# Minibinder design against a bacterial DUF4303 protein

The target is a bacterial DUF4303 domain-containing protein, possibly represented here by a single domain. Its site spans helices, strands and loops, mixing aromatic side chains and prolines with charged residues.

Target sequence: MAVPTVEQLTDAVVDAAATAFRELFATGETFYYCVLITTGDALPPYIAAWSHESLANAGDPELDRWHYASSPYLDFGSQHFAPVRDLWFARPAIDTGDCRTEYDLRMTALESAMLRLDAADVFGSADARQRLMINVEVVPPDHTNTERAIRLNPPESITQWLAEAAEPLDDGTVA

Starting binder, 66 residues: SLIDELAARVNEILAERDNIEQLAYVDRTIYKADFSDEEVRRMLASGDPGKRFVARLHQYHQRLRR

The two are predicted to dock like this:
């Protein structure tokens, strides 16, 4: 097997994230925030999520609402992501060639995986889907988090997030 | 200093390529910290990627507090 392709990365993320999110939803809680977390080096992703039930028990619900690191579901289902990490680390290190191309390839795999999960109704449909924001977030956040949120979601699911948490778009516009 | 300690941890995270528990620790520690505007400006002007990371994450937390 040569270096994993973007399609192989995407397939692995779909398999891991579908399994993990379905287990998460089996708790019966109502989720409003489901994301994959990475960094500006496009590290292998981690799940973070907030449900209304978990937010009610947060230390500071108004501040914690969109804060991935405060979530009790950070890194949920991490055992399912071992194959994802294997493929990520089988690729050249991000700094061994064209860093921008490698970053974009990895971020494309993550966003494509979330699109495929949404198309498969993993995040629900109709009214349920409109109450749930999904995303791929880099830490620290930048405008690309806002761009992905807009591409991945119906407008209704991100209205509050755009007002409270989103980084401004690259041209200074708040969506 | 706290800034130096956080920056060092960030640089380790970036070098190790897979450490969500360390990333979350750094984020939550910055979340509790109350860096001055002057400290943030110095971090952003730094040549140290770890310090710039800390500063940008602080700025994000300030947005959440609105």
């Amino acid at each position: 097997m040569a270096v994993p392709t973007v399609e192989q990365l995407t397939d692995a993320v779909v398999d891991a994230a579908a399994t993990a999110f379905r287990e998460l939803f089996a708790t019966g809680e109502t989720f409003y925030y489901c994301v994959l977390i990475t960094t500006g080096d496009a590290l292998p992703p981690y799940i973070a999520a907030w449900s209304h039930e978990s937010l009610a028990n947060a230390g500071d619900p108004e501040l914690d609402r969109w804060h991935y690191a405060s979530s009790p579901y950070l890194d949920f289902g991490s055992q399912h992501f071992a194959p994802v990490r294997d493929l990520w680390f089988a690729r050249p290190a991000i700094d061994t060639g064209d860093c921008r191309t490698e970053y974009d390839l990895r971020m494309t795999a993550l966003e494509s995986a979330m699109l495929r999960l949404d198309a498969a109704d993993v995040f629900g449909s109709a009214d349920a889907r409109q109450r749930l924001m999904i995303n791929v977030e880099v830490v620290p956040p930048d405008h690309t988090n806002t761009e992905r949120a807009i591409r991945l979601n119906p407008p209704e699911s991100i209205t509050q997030w755009l007002a409270e948490a989103a980084e401004p778009l690259d041209d200074g516009t708040v969506a | 200093s706290l800034i130096d300690e956080l920056a060092a941890r960030v640089n380790e995270i970036l070098a190790e390529r897979d450490n969500i528990e360390q990333l979350a620790y750094v984020d939550r520690t910055i979340y509790k910290a109350d860096f001055s505007d002057e400290e943030v400006r110095r971090m952003l002007a730094s040549g140290d990627p770890g310090k710039r990371f800390v500063a940008r994450l602080h700025q994000y937390h300030q947005r959440l507090r609105r």

The site includes the target's Tyr46 and its neighbours, a helical patch bearing Arg85, Asp86 and Phe89, and the stretches Leu63 to Ser70, Val139 to Asp142 and Glu164 to Pro168. All structures and outcomes here are computed predictions, not laboratory measurements. Each round makes its swaps in the parent sequence, meaning the best binder so far.

## Round 1: Ile20→Leu and Asp27→Glu

Under Ile20→Leu and Asp27→Glu, predicted binding is severely impaired. Both sit in the binder's helix 2. Leu20 loses isoleucine's contact with target Leu74 and its backbone hydrogen bond to Tyr46. The longer Glu27 still hydrogen-bonds to target Tyr68 but lets go of His67. Binder Asp18 and Asn19 also lose their bonds to target Tyr46. Exact shape seems to matter along this helix, though neither swap can be blamed alone. Both are dropped.

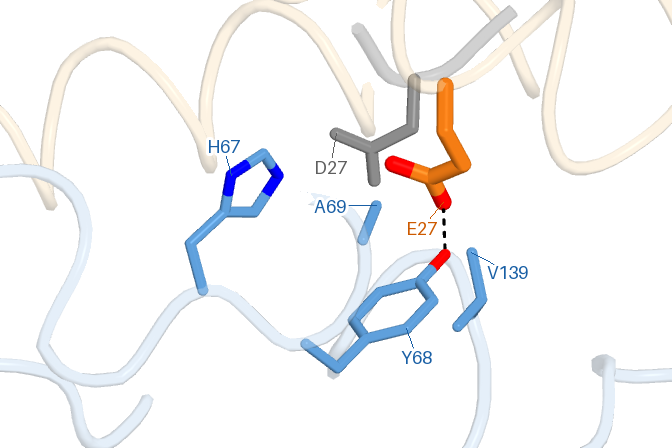
Asp27→Glu, with the old side chain in gray, the new one in orange, and target His67, Tyr68, Ala69 and Val139 in blue. In every panel, a dashed line is a polar contact in that particular model; a bond that most other predictions lack is treated as absent in the text.

## Round 2: Tyr60→Phe

Carrying Tyr60→Phe, the binder is predicted to bind much like the parent sequence. Removing the hydroxyl from this helix 4 residue removes a hydrogen bond to the backbone of target Trp66, while the ring stays against Pro141. That bond appears dispensable, but with nothing gained, Tyr60 stays.

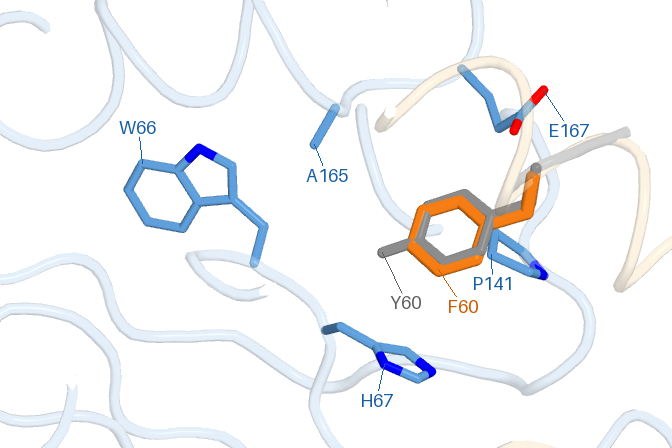
Tyr60→Phe beside target Trp66, His67, Pro141, Ala165 and Glu167.

## Round 3: Phe53→Tyr

The Phe53→Tyr variant is computed to be about on par with the parent sequence. Either ring, projecting from helix 4, lies against target Val139 and Pro140, and the added hydroxyl finds no steady target partner. In the binder's loop, Arg17 trades target Phe89 for a salt bridge with Asp95, and Asp18 loses its bond to target Tyr46. The swap is not kept.

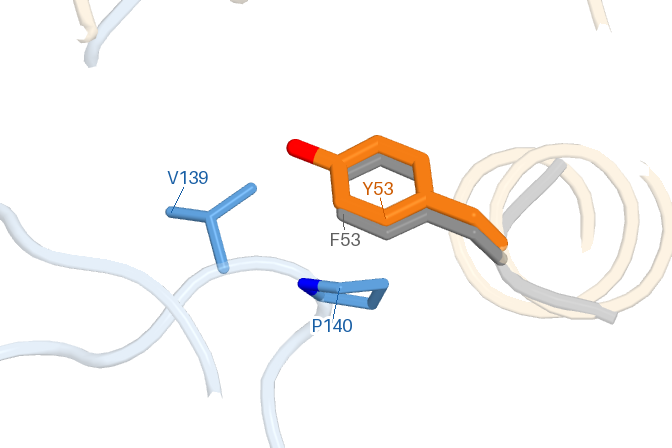
Phe53→Tyr beside target Val139 and Pro140.

## Round 4: Phe53→Met

With Phe53→Met, the binder's modelled hold on the target loosens. Methionine reaches target Pro140 but no longer Val139, and binder Asp18 and Asn19 lose hydrogen bonds to target Tyr46. Since tyrosine is tolerated here, a broad ring probably covers this nonpolar patch better than a flexible chain does. Phe53 stays.

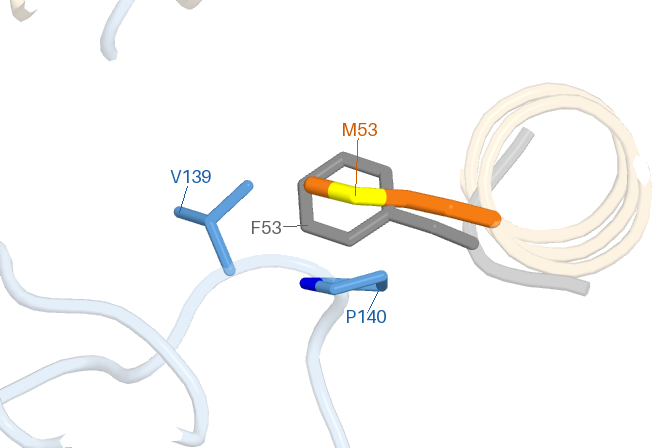
Phe53→Met beside target Val139 and Pro140.

## Round 5: Glu5→Tyr and Asn19→Phe

Between the parent sequence and the variant with Glu5→Tyr and Asn19→Phe, the better predicted binder is the variant. Asn19, at the start of helix 2, offers only a backbone hydrogen bond to target Tyr46. Phe19 instead settles against target Thr39, Leu43 and Tyr46, plausibly shielding nonpolar surface from water. Binder Leu14 also meets target Thr39, and binder Arg17 forms a salt bridge with target Asp86.

Position 5, in helix 1, has no lasting target contact before or after. Phe19 is therefore the likelier cause, although this round does not separate the swaps. Both are carried forward.

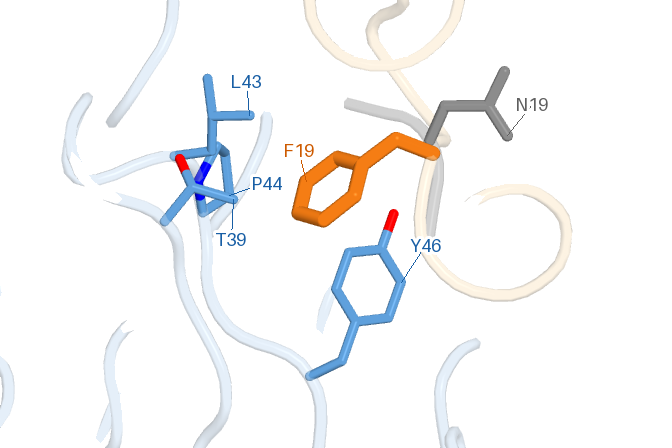
Asn19→Phe among target Thr39, Leu43, Pro44 and Tyr46.

## Round 6: Arg56→Tyr

Under Arg56→Tyr, predicted binding is impaired. Both side chains rest against target Pro140 from helix 4, and nothing else shifts at the interface, so the contacts do not explain the loss. Arg56 stays.

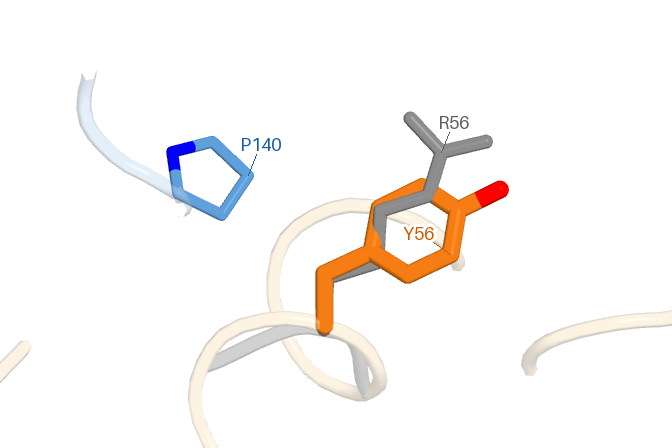
Arg56→Tyr beside target Pro140.

## Round 7: Tyr31→Lys

Carrying Tyr31→Lys, the binder is predicted to bind better than the parent sequence. In helix 2, Tyr31 leans on target Leu63 and His67 and hydrogen-bonds to Asp64 and the Leu63 backbone. Lysine keeps the Leu63 interactions, forms a salt bridge with Asp64 and hydrogen-bonds to His67. A positive charge probably suits this acidic neighbour better than a neutral hydroxyl. Meanwhile, binder Tyr60 moves its hydrogen bond from the backbone of target Trp66 to that of Ala165. Lys31 joins the parent sequence.

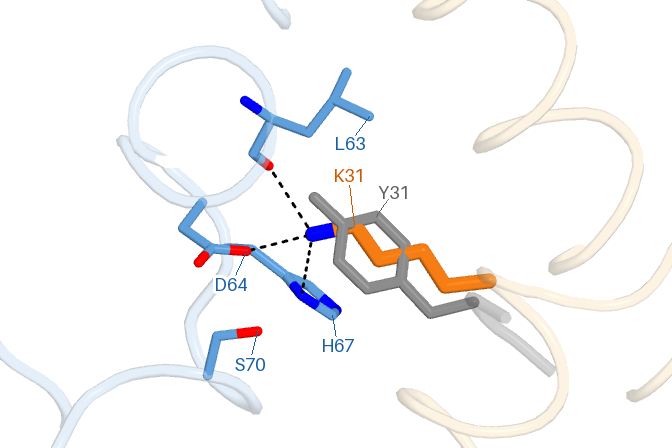
Tyr31→Lys among target Leu63, Asp64, His67 and Ser70.

## Round 8: Ala24→Lys and Arg56→Lys

The variant with Ala24→Lys and Arg56→Lys is computed to bind far more loosely than the parent sequence. The small Ala24 in helix 2 sits against target Ala69, whereas lysine reaches to Leu74 instead. Binder Arg28 stops nestling against target Ala69, and binder Lys31 loses its bond to the target's Leu63 backbone. Lys56 keeps arginine's contact with target Pro140. Crowding at position 24 is a plausible cause, but the swaps are not tested separately. Neither is kept.

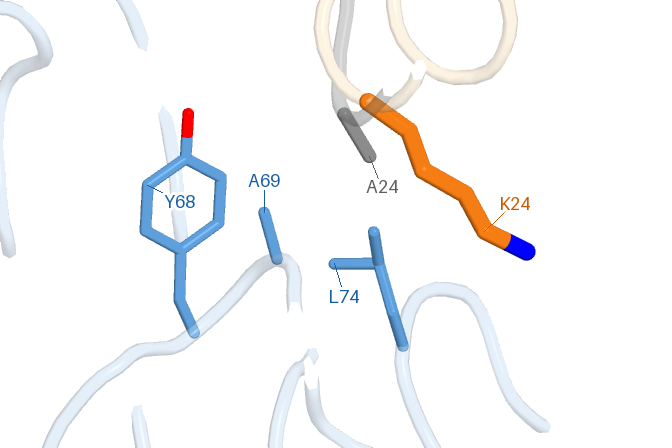
Ala24→Lys near target Tyr68, Ala69 and Leu74.

## Round 9: Leu57→Trp

With Leu57→Trp, the modelled hold loosens sharply. Leucine, in helix 4, touches target Val139 and Pro140, and tryptophan extends this to His67, Tyr68, Ala69 and Pro141. However, binder Arg17 loses its salt bridge to target Asp86, and binder Phe19 its backbone bond to target Tyr46. The bulky ring may act as a wedge, touching more locally while disturbing the overall fit. Leu57 stays.

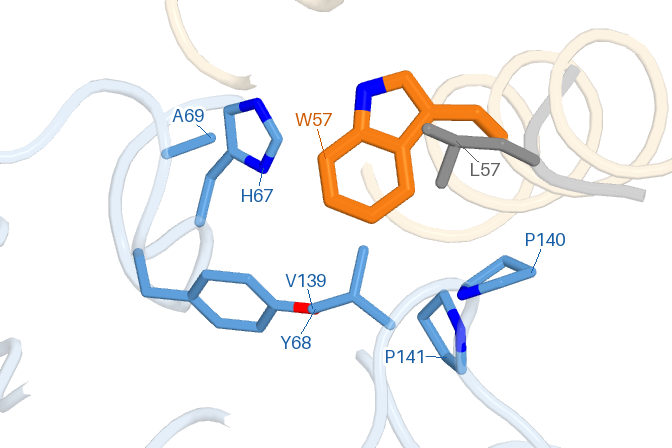
Leu57→Trp with target His67 to Ala69 and Val139 to Pro141.

## Round 10: Phe19→Val

Between the parent sequence and the Phe19→Val variant, the better predicted binder is the parent, by far. Valine keeps the backbone hydrogen bond to target Tyr46 but loses the ring's contacts with Thr39, Leu43 and Tyr46, presumably because it is too short. Binder Arg17's salt bridge to target Asp86 also disappears. This single swap supports the ring as the source of the gain in round 5, and Phe19 stays.

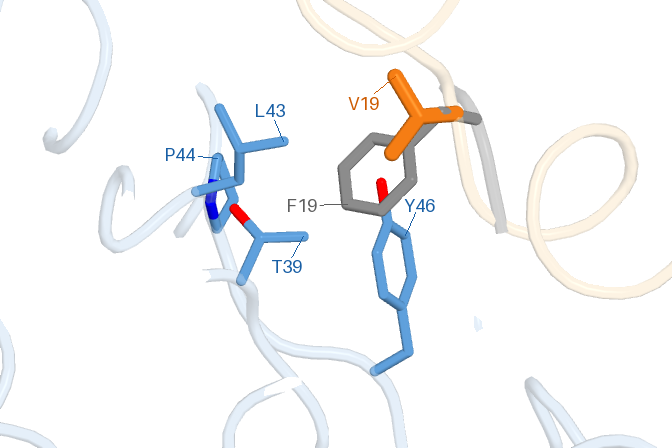
Phe19→Val among target Thr39, Leu43, Pro44 and Tyr46.

## Round 11: Leu23→Lys

Under Leu23→Lys, predicted binding is severely impaired. Leu23, in helix 2, only grazes target Thr39 and Tyr68. The variant cannot be placed reliably on the target, so its contacts are unknown. Leucine may occupy a sheltered space where a charge is costly, or may support the binder's own fold. The swap is dropped.

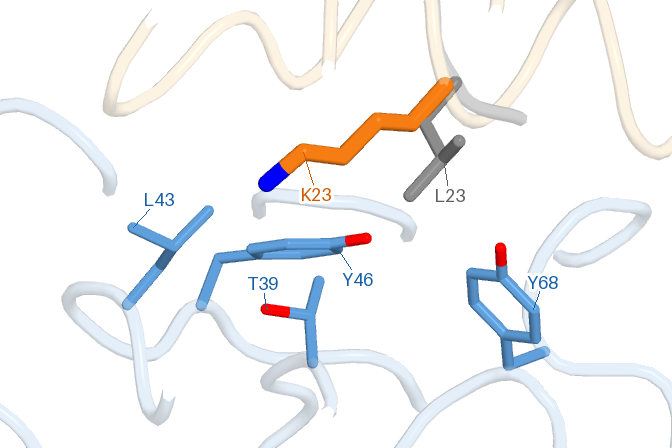
Leu23→Lys with target Thr39, Leu43, Tyr46 and Tyr68.

## Round 12: Arg17→Asp and Arg28→Trp

Carrying Arg17→Asp and Arg28→Trp, the binder is predicted to bind worse than the parent sequence. In the loop, Asp17 still touches target Phe89 but loses the salt bridge to Asp86 and a backbone bond to Tyr46. In helix 2, Arg28 lies against target Ala69 and hydrogen-bonds to its backbone, whereas tryptophan merely brushes Ser70. Either loss could account for the result, and both arginines stay.

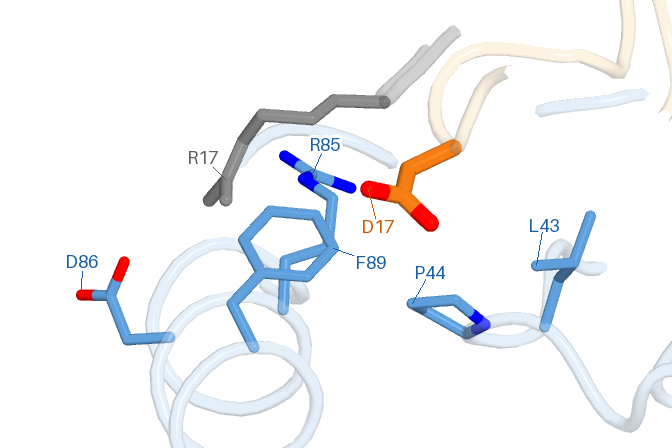
Arg17→Asp with target Leu43, Pro44, Arg85, Asp86 and Phe89.

## Round 13: Arg17→Glu and Arg28→Phe

The variant with Arg17→Glu and Arg28→Phe is computed to bind more loosely than the parent sequence. Glutamate, like aspartate, keeps only the contact with target Phe89, its charge being unsuited to Asp86. Phe28 lies against target Ala69 and Ser70, but its ring cannot donate arginine's hydrogen bond. Nonpolar contact apparently fails to replace the lost polar interactions, though each swap's share is unknown. Both are dropped.

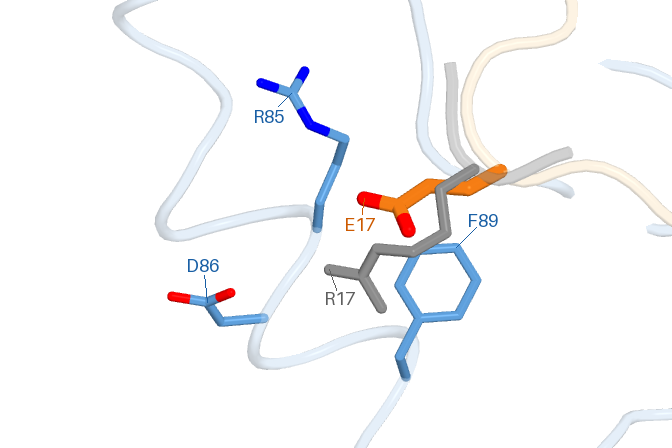
Arg17→Glu near target Arg85, Asp86 and Phe89.

## Round 14: Arg17→Lys and Leu23→Gln

With Arg17→Lys and Leu23→Gln, the modelled hold loosens greatly. Lys17 retains the positive charge and touches target Phe89, yet misses Asp86. Gln23 gains hydrogen bonds to target Tyr46 and Tyr68, but binder residues 17, 18 and 19 lose theirs to Tyr46, and the Phe19 ring leaves it too. A polar group at position 23 may disrupt the arrangement around that tyrosine, although Lys17 could contribute. Neither swap is kept.

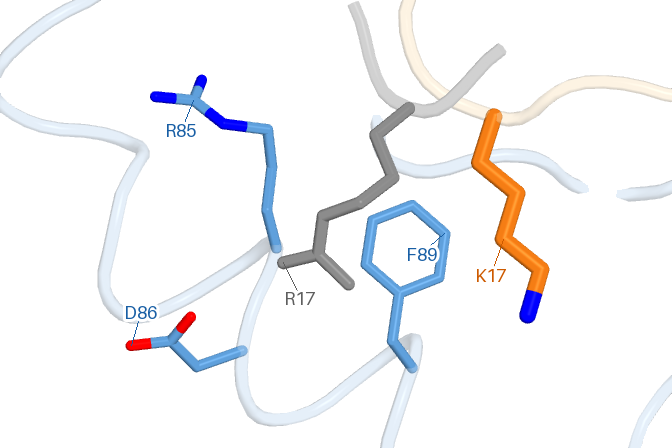
Arg17→Lys near target Arg85, Asp86 and Phe89.

## Round 15: Leu23→Arg

Between the parent sequence and the Leu23→Arg variant, the parent is predicted to bind far better. Arginine makes fuller contact with target Thr39, but binder Arg17 loses its salt bridge to target Asp86, binder Asp18 its bond to target Tyr46, and binder Phe19 its contact with target Leu43. Together with the lysine and glutamine results, this suggests that position 23 needs a nonpolar side chain. Leu23 stays.

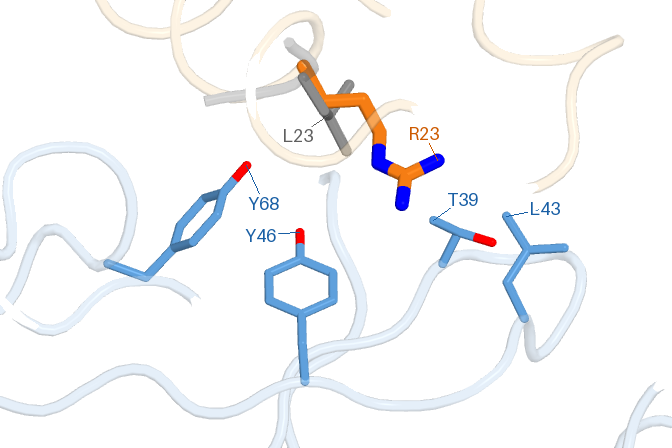
Leu23→Arg with target Thr39, Leu43, Tyr46 and Tyr68.

## Round 16: Gln22→Pro

Under Gln22→Pro, predicted binding is improved. Neither residue holds a lasting contact with the target, so the effect appears indirect. Binder Asp18 gains a salt bridge with target Arg85, while binder Phe19 loses its backbone bond to target Tyr46. Proline restricts the backbone, and this early in helix 2 it may help position the preceding loop, though the contacts cannot establish that. Pro22 is kept.

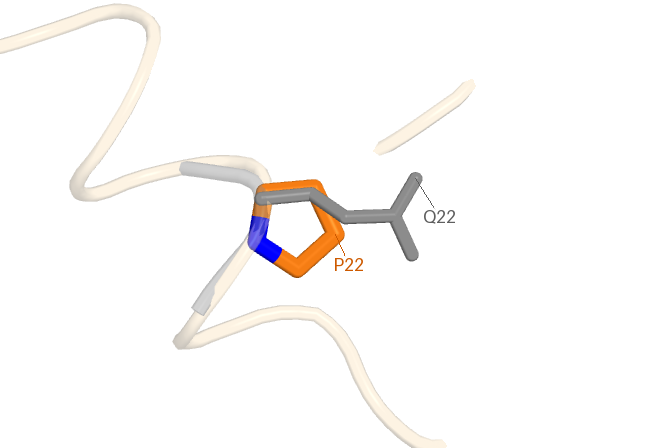
Gln22→Pro, with no target residue close enough to be drawn.

## The resulting design

The best design overall carries Glu5→Tyr, Asn19→Phe, Gln22→Pro and Tyr31→Lys. It is predicted to bind far better than the starting design, and its interface is modelled with confidence.

Final sequence: SLIDYLAARVNEILAERDFIEPLAYVDRTIKKADFSDEEVRRMLASGDPGKRFVARLHQYHQRLRR

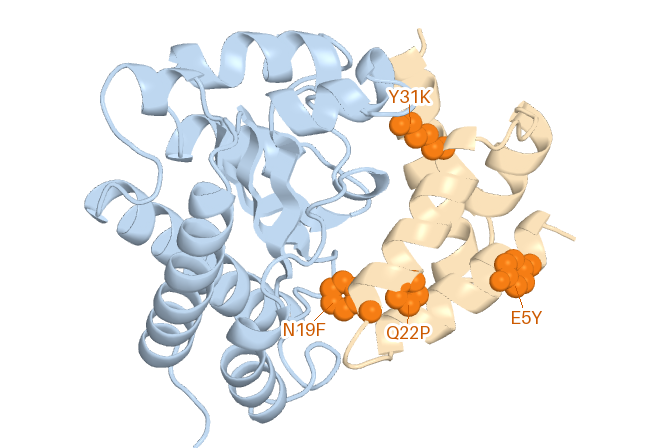
The whole final complex, with the target in pale blue, the binder in pale orange and side chains that differ from the start as orange spheres.

## What this target wants from a binder

The predictions favor an aromatic ring at binder position 19, against target Thr39, Leu43 and Tyr46, a lysine at 31 to pair with target Asp64, and a proline at 22. They also favor leucine at 23, despite its slight contact. In helix 4, the target's Val139 to Pro141 stretch is best served by phenylalanine or tyrosine at 53 and 60, leucine at 57 and arginine at 56.

On the weaker evidence of paired swaps, they favor keeping Arg17 for target Asp86, Ile20 for target Tyr46 and Leu74, Asp27 for target His67 and Tyr68, and both Ala24 and Arg28 for target Ala69.

The predictions argue against charged or polar side chains at 23, a small one at 19, methionine at 53, tyrosine at 56 and tryptophan at 57. Extra local contact tends not to pay when it unsettles the binder's fit around target Tyr46 and Asp86.